# Antibody replacements against a LuxR C-terminal-related regulator

The target is a LuxR C-terminal-related transcriptional regulator from Cohnella ginsengisoli: MPSEPLTPREREVARRLVMGETNAQIGASLYMSEAAVKKHVNAMLSKYGLRNRTQLAARLLEKGAERLGH

The starting antibody Fv, with heavy (HC) and light (LC) chains each numbered sequentially: VH: EVQLVQSGPELKKPGASVKVSCKASGYSSNSPILNWVRQAPGQGLEWMGWINMNTGKLTYADDFKGRFVFSLDTSVSTAYLQISSLKAEDTAVYYCERESLGNNWGQGTLVTVSS VL: DIQVTQSPSSLSASVGDRVTITCITSTDFLSVINWYQQKPGKVPKLLISGGSDLVPGVPSRFSGSGSGTDFTLTISSLQPEDVATYYCLQSLILTPTFGQGTKVEIK

The predicted pose of the binder on its target:
């Protein structure tokens, strides 16, 4: 479980990250800078206690599957 | 500016197959995610799934796991929706849409399945 | 299964009225809500992203609010050009789901 809830912006970034977008692509999609995307990714890493983007993607995908009853 | 141009309307018999195309044209976009959305006549919108046009990663909604196949031809920036074993209830407008705040929808492709 | 219940299914209001449309989801897990407008014979148009972010070019009379499982689209002063069907879309990580739509008409 994350140490605190994801913000709406973090949720939008998380969804696109799992779909395979790069930080630059996420920024283009959400009308934010690549730096702002990195900040949101880092905030999520901190909330989940994870060290890298690959771990974050795996964690989000696992939790998404659990919520859908898969 | 990117435009999504879809193939023209199709009239098919039950049991046939159809392949709808969605070509991205104009200035290239950084967002690779393409969604497919269905709307039967007089009905609401149904999300069918998405495909990442750069990687080929995809997901289907549960109701569309089976006869519905997303594919790509990256050489012409075109995504495809193929529906096999067509049924009357497949009659609908099929939209492609880019995952962006820019509101980039294709014009829709009417597929009519009638005996 | 994720469920998205939109209410009302239709409404009729006068020009200038405040209109509210609600969208209730069966889970709050990583939920992202978008609101779409579809005018008759037209393709859908995104109005609100992420529950409350107004898309550039959309009139400021449109707003989104809510959190958790309860979300609202508000039209502060209904205009004739707002006659349309409105859809919420819940975008979980893997399986977006549309609400059934709300048809808005002028009295």
């Amino acid at each position: 479980m994350p140490s605190e809830p994801l913000t709406p912006r973090e949720r939008e970034v998380a969804r696109r990250l799992v779909m395979g977008e790069t930080n630059a692509q996420i920024g283009a999609s959400l009308y934010m800078s690549e730096a702002a995307v990195k900040k949101h990714v880092n905030a999520m890493l901190s909330k989940y206690g994870l060290r890298n983007r690959t771990q974050l993607a795996a964690r989000l995908l696992e939790k998404g599957a659990e919520r859908l009853g898969h | 500016e990117v435009q999504l141009v879809q193939s023209g309307p199709e009239l098919k018999k039950p049991g046939a197959s159809v392949k709808v195309s969605c070509k991205a044209s104009g200035y290239s976009s950084n967002s690779p995610i393409l969604n497919w959305v269905r709307q039967a006549p007089g009905q609401g919108l149904e999300w069918m799934g998405w495909i990442n046009m750069n990687t080929g990663k995809l997901t289907y909604a549960d109701d569309f796991k089976g006869r519905f196949v997303f594919s790509l031809d990256t050489s012409v920036s075109t995504a495809y929706l193929q529906i096999s074993s067509l049924k009357a209830e497949d009659t609908a407008v099929y939209y492609c849409e880019r995952e962006s705040l820019g509101n980039n929808w294709g014009q829709g492709t009417l597929v009519t399945v009638s005996s | 299964d994720i469920q998205v219940t939109q209410s009302p299914s239709s409404l009729s209001a006068s020009v200038g009225d405040r209109v509210t449309i609600t969208c209730i989801t069966s889970t709050d897990f990583l939920s992202v809500i978008n609101w779409y407008q579809q005018k008759p014979g037209k393709v859908p148009k995104l109005l609100i992203s992420g529950g409350s972010d107004l898309v550039p070019g959309v009139p400021s009379r449109f707003s989104g609010s809510g959190s958790g499982t309860d979300f609202t689209l508000t039209i502060s002063s209904l205009q004739p050009e707002d006659v349309a069907t409105y859809y919420c879309l819940q975008s979980l990580i893997l399986t977006p789901t549309f609400g059934q739509g709300t048809k808005v008409e002028i009295k």

All structures and binding effects here are computed, not measured.

## Serine in place of HC Asn52

HC Asn52, in CDR-H2, hydrogen-bonds to the backbone of target Met19. Does serine leave binding better or worse?

Worse, by prediction, so the starting sequence remains the working design. No reliable pose emerges for the serine, which may be too short to reach that backbone.

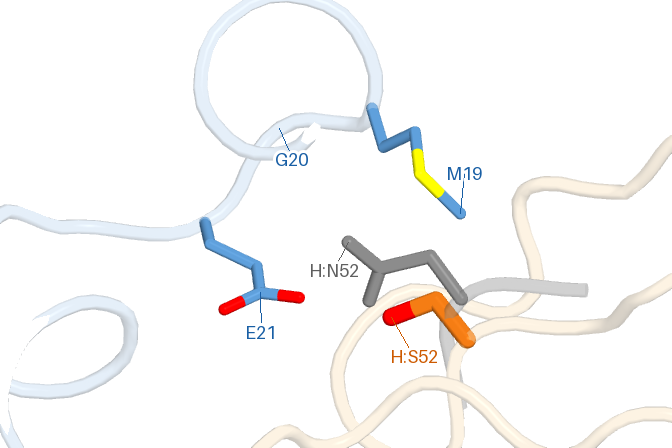
Serine in place of HC Asn52 near target Met19, Gly20 and Glu21, with the old side chain gray, the new one orange and the target blue. Dashes in these pictures mark polar contacts in a single prediction; only those that persist from model to model count as bonds in the text.

## Asparagine in place of LC Asp53

LC Asp53, in CDR-L2, forms a salt bridge with target Arg9 but sits near the like-charged Glu12. Does asparagine compromise binding?

It doesn't; predicted binding strengthens, and the replacement is kept. Asparagine hydrogen-bonds to target Glu12, as does the LC Gly50 backbone, while LC Asp28 gains a salt bridge with target Arg11. Ending the repulsion probably outweighs losing the original bridge.

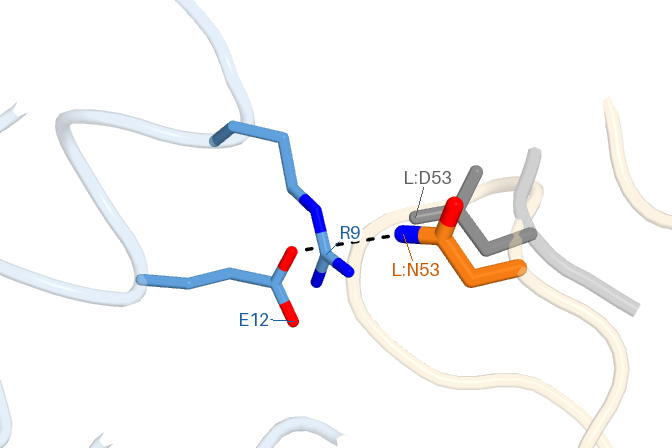
Asparagine in place of LC Asp53, with target Arg9 and Glu12.

## Alanine in place of HC Ser31, isoleucine in place of LC Val32

HC Ser31 (CDR-H1) hydrogen-bonds to target Glu21, and LC Val32 (CDR-L1) rests against target Arg11 and Glu12. Does this round sacrifice binding strength?

No, predicted strength improves greatly, and both replacements stay. Isoleucine additionally reaches target Arg15. Alanine and HC Ser100 meet target Ser29, which also forms a backbone-to-backbone hydrogen bond with HC Leu101. A closer fit seems likely, though neither replacement can be credited alone.

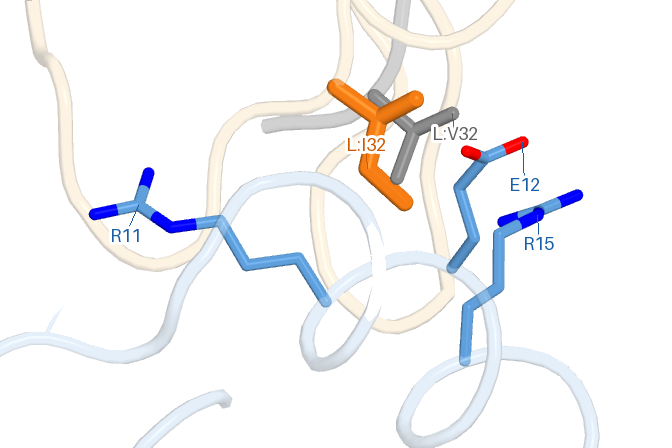
Isoleucine in place of LC Val32, with target Arg11, Glu12 and Arg15.

## Leucine in place of LC Ile32, asparagine in place of LC Leu92

LC Ile32 touches target Arg11, Glu12 and Arg15, and the backbone of LC Leu92 (CDR-L3) hydrogen-bonds to that Arg15. Is this variant worth synthesizing for tighter binding?

Probably not; predicted binding looks unchanged, and the working design stands. Leucine trades target Arg15 for Pro8, while asparagine keeps the backbone bond, which needs no particular side chain. Gains and losses nearby may cancel.

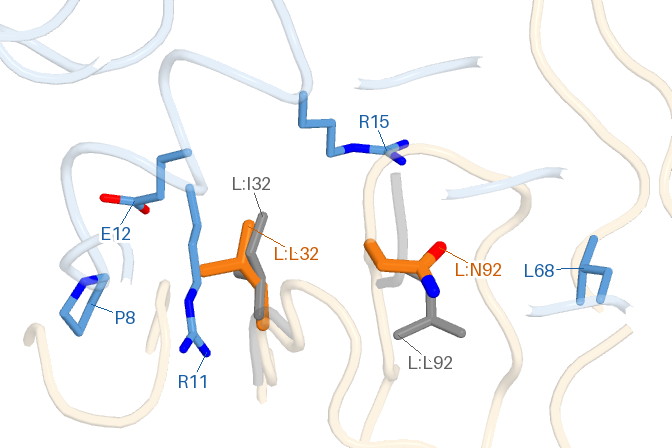
Leucine in place of LC Ile32 and asparagine in place of LC Leu92, with target Pro8, Arg11, Glu12 and Arg15.

## Tyrosine in place of HC Glu99

HC Glu99, in CDR-H3, forms salt bridges with target Arg15 and Arg16. True or false: would tyrosine favor binding?

False; it is predicted to disfavor binding heavily and is dropped. The tyrosine has no dependable pose. A bulky neutral ring presumably cannot substitute for a negative charge beside two arginines.

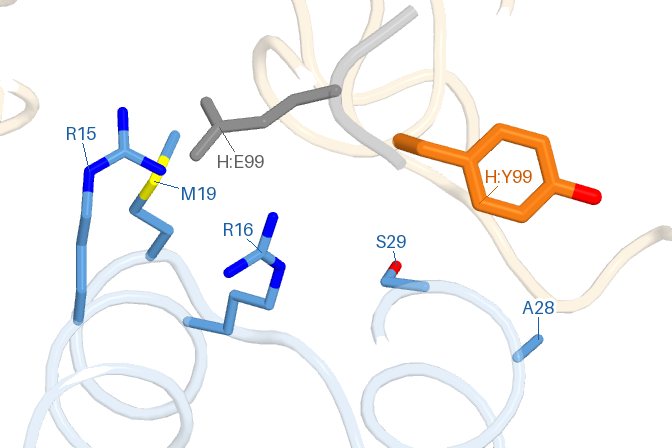
Tyrosine in place of HC Glu99, with target Arg15 and Arg16.

## Aspartate in place of HC Pro32

HC Pro32, in CDR-H1, lies against target Glu21 and Gln25. Does aspartate bind better or worse than the working design?

Far worse in the prediction, so proline stays. Aspartate hydrogen-bonds to target Gln25 but brings negative charge close to Glu21, and CDR-L3 loses some packing. Repulsion is a likely cause, perhaps along with lost loop rigidity.

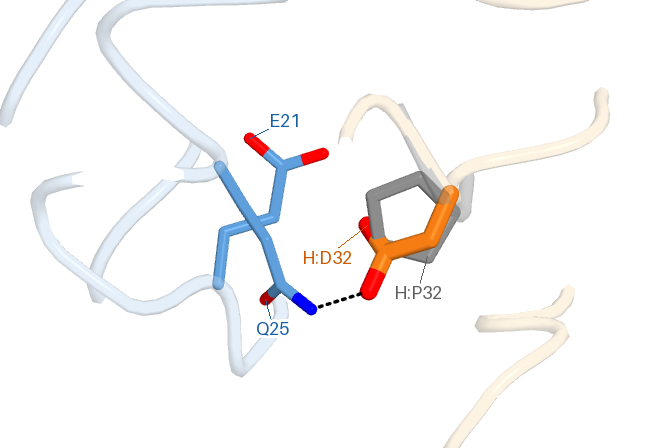
Aspartate in place of HC Pro32, with target Glu21 and Gln25.

## Lysine in place of HC Leu101

HC Leu101, in CDR-H3, contacts target Leu30 and Tyr31 and bonds backbone to backbone with target Ser29. Does lysine compromise binding?

Yes, modelled binding suffers, and leucine remains. Lysine touches target Ala28 and Tyr31 but loses Leu30 and the backbone bond. This greasy patch probably suits a charged side chain poorly.

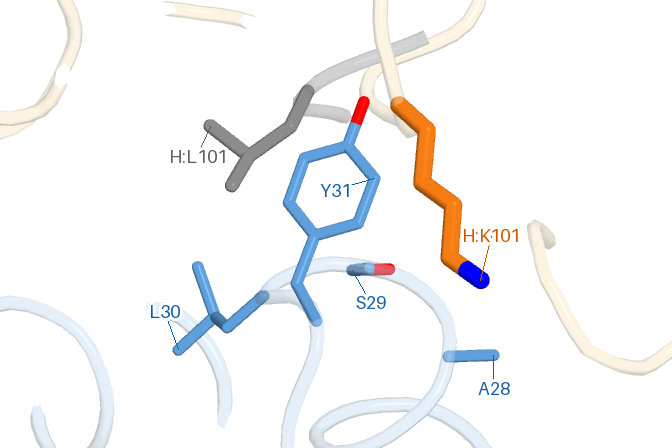
Lysine in place of HC Leu101, with target Ala28, Ser29, Leu30 and Tyr31.

## Histidine in place of LC Ile32

LC Ile32 spans target Arg11, Glu12 and Arg15. Does histidine sacrifice binding strength?

Yes, a great deal of predicted strength, so it is discarded. Of the three, only target Glu12 stays in contact. A flat, polar ring seems to fit the arginines' carbon stems less well than valine, isoleucine or leucine.

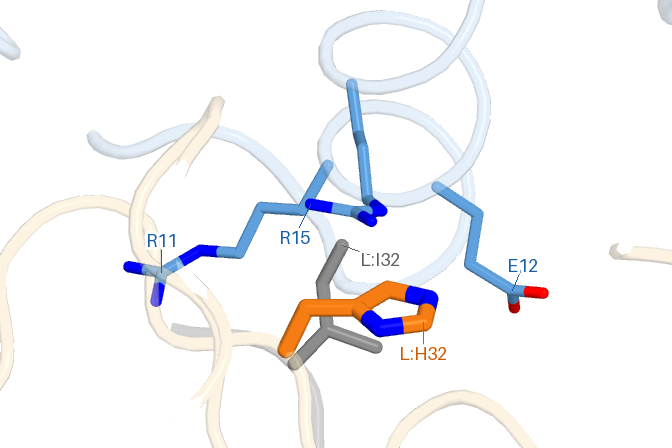
Histidine in place of LC Ile32, with target Arg11, Glu12 and Arg15.

## Leucine in place of LC Ile93

LC Ile93, in CDR-L3, nestles against target Ala14, Val18 and Leu60, its backbone bonded to Arg15. Is the leucine variant worth making for tighter binding?

Likely yes; predicted binding improves, and it becomes the working design. Leucine keeps those contacts except target Ala14, while LC Phe29 and Leu92 gain target Leu68. Its different branching may help neighboring residues settle.

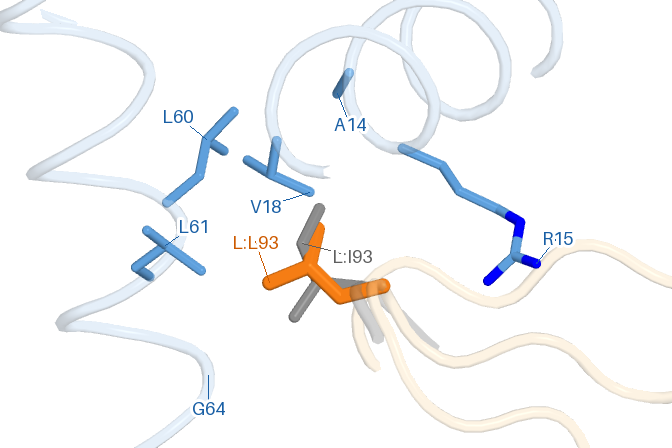
Leucine in place of LC Ile93, with target Ala14, Arg15, Val18 and Leu60.

## Threonine in place of HC Gly102, glycine in place of LC Leu94

HC Gly102 (CDR-H3) only grazes target Tyr31, whereas LC Leu94 (CDR-L3) covers target Val18 and Leu61. True or false: would this round favor binding?

False; computed binding falls sharply, and neither replacement is kept. Neither new residue holds a lasting target contact. Losing leucine's hydrophobic cover is a plausible cause, but threonine may also disturb its loop.

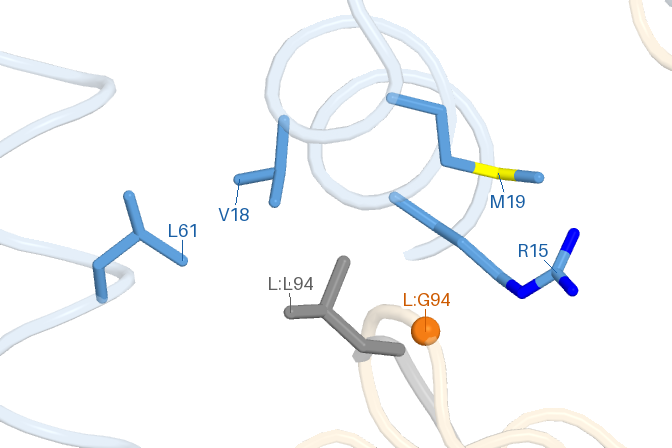
Glycine in place of LC Leu94, with target Val18 and Leu61.

## Alanine in place of HC Asn52, tryptophan in place of LC Leu30

HC Asn52 now hydrogen-bonds to the backbone of target Met19 and Gly20, and LC Leu30 (CDR-L1) touches target Leu6. Does this pair leave binding better or worse?

Worse, as modelled, so the working design is unchanged. Tryptophan adds target Leu60 and Lys63, but alanine merely brushes target Met19. The lost hydrogen bonds may be responsible, though tryptophan's own effect is unknown.

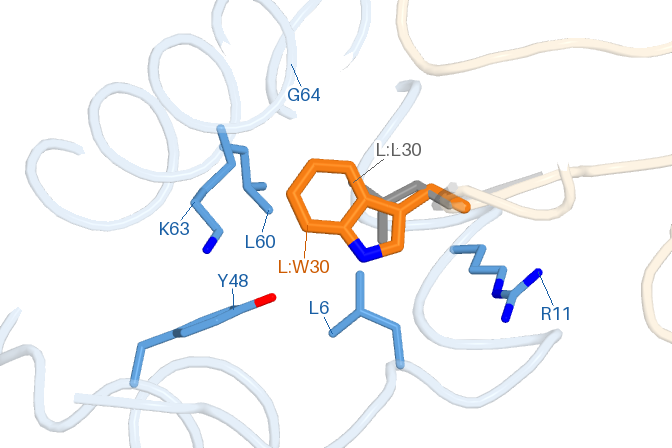
Tryptophan in place of LC Leu30, with target Leu6, Leu60 and Lys63.

## Methionine in place of HC Lys57

HC Lys57, in CDR-H2, hydrogen-bonds to the backbone of target Val18. Does methionine compromise binding?

No, predicted binding is intact, but with no clear gain, lysine stays. Methionine leans on target Met19, perhaps making up in packing for the missing bond.

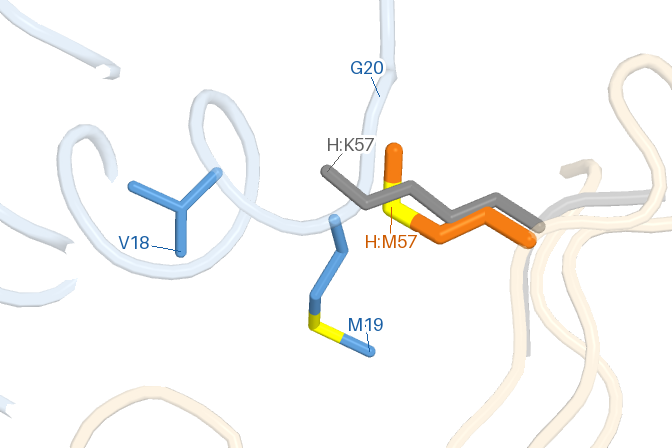
Methionine in place of HC Lys57, with target Val18, Met19 and Gly20.

## Valine in place of HC Leu101, isoleucine in place of LC Phe29

HC Leu101 meets target Ser29, Leu30 and Tyr31, while LC Phe29 (CDR-L1) lies across target Lys63, Gly64, Arg67 and Leu68. Does this round sacrifice binding strength?

Yes, predicted strength drops, and both are set aside. Valine preserves leucine's contacts, but isoleucine retains only target Arg67. That points to the lost aromatic ring without proving it.

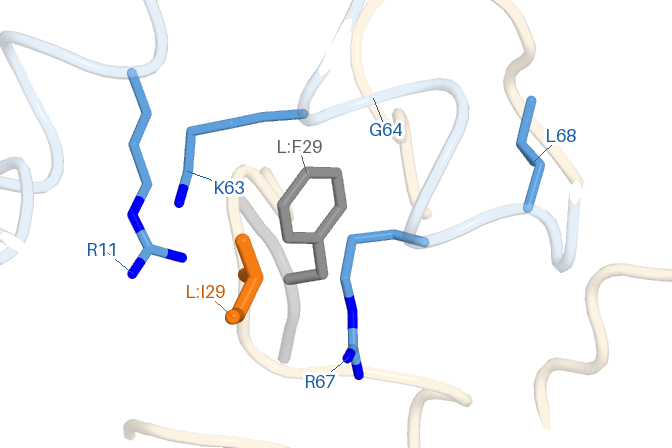
Isoleucine in place of LC Phe29, with target Lys63, Gly64, Arg67 and Leu68.

## Leucine in place of HC Asn52

HC Asn52 bonds to the target backbone at Met19 and Gly20. Is a leucine variant worth synthesizing for tighter binding?

No, it is expected to bind worse, so asparagine stays. Leucine touches target Met19 without hydrogen bonding, and HC Lys57 loses its bond too. Together with the serine and alanine rounds, this suggests that both reach and polarity matter here.

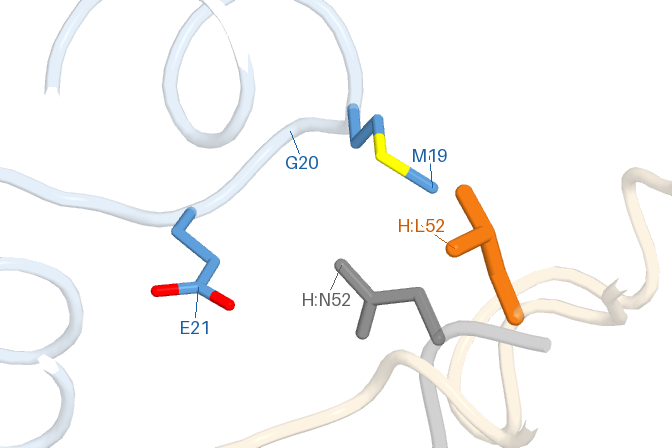
Leucine in place of HC Asn52, with target Met19, Gly20 and Glu21.

## Threonine in place of LC Ser31, alanine in place of LC Pro96

The backbone of LC Ser31 (CDR-L1) hydrogen-bonds to target Arg11, and LC Pro96 (CDR-L3) hardly reaches target Arg15. True or false: would this round favor binding?

True, by prediction, and both are kept. Threonine retains the bond, and alanine makes no stable contact. LC Leu94 gains target Met19, and the LC Thr95 backbone bonds to target Arg15, while LC Phe29 and Leu92 release target Leu68. CDR-L3 may be repositioning, but the two replacements' effects cannot be separated.

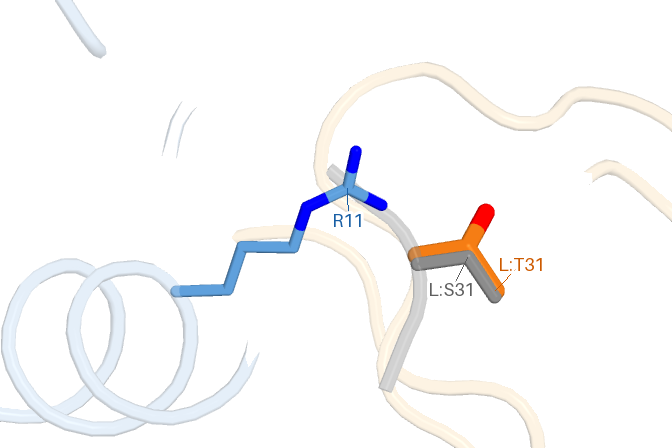
Threonine in place of LC Ser31, with target Arg11.

## The final design

The best design overall is: VH: EVQLVQSGPELKKPGASVKVSCKASGYSSNAPILNWVRQAPGQGLEWMGWINMNTGKLTYADDFKGRFVFSLDTSVSTAYLQISSLKAEDTAVYYCERESLGNNWGQGTLVTVSS VL: DIQVTQSPSSLSASVGDRVTITCITSTDFLTIINWYQQKPGKVPKLLISGGSNLVPGVPSRFSGSGSGTDFTLTISSLQPEDVATYYCLQSLLLTATFGQGTKVEIK

It carries HC Ala31 and LC Thr31, Ile32, Asn53, Leu93 and Ala96. It is predicted to bind far better than the start, with a confidently modelled interface.

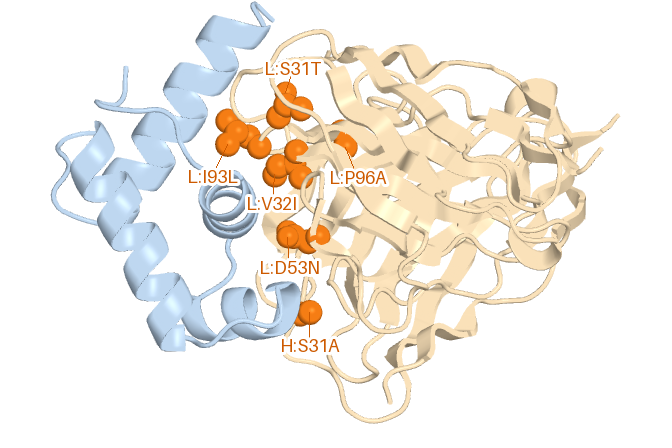
The final complex, with the target pale blue, the binder pale orange and side chains that differ from the start as orange spheres.

## What does this target want?

The predictions favor an acid at HC 99 facing target Arg15 and Arg16, asparagine at HC 52 for the target's Met19 backbone, and a neutral amide at LC 53 beside target Glu12.

They also favor branched aliphatic side chains at LC 32, along the target's arginines, and at HC 101, by target Tyr31. Leucine suits LC 93 against target Val18 and Leu60. Paired rounds suggest keeping leucine at LC 94 and an aromatic ring at LC 29, while HC 57 accepts lysine or methionine.

The predictions discourage acids near target Glu12 or Glu21, histidine at LC 32, lysine at HC 101, and giving up the salt bridges of HC Glu99 or the hydrogen bonding of HC Asn52.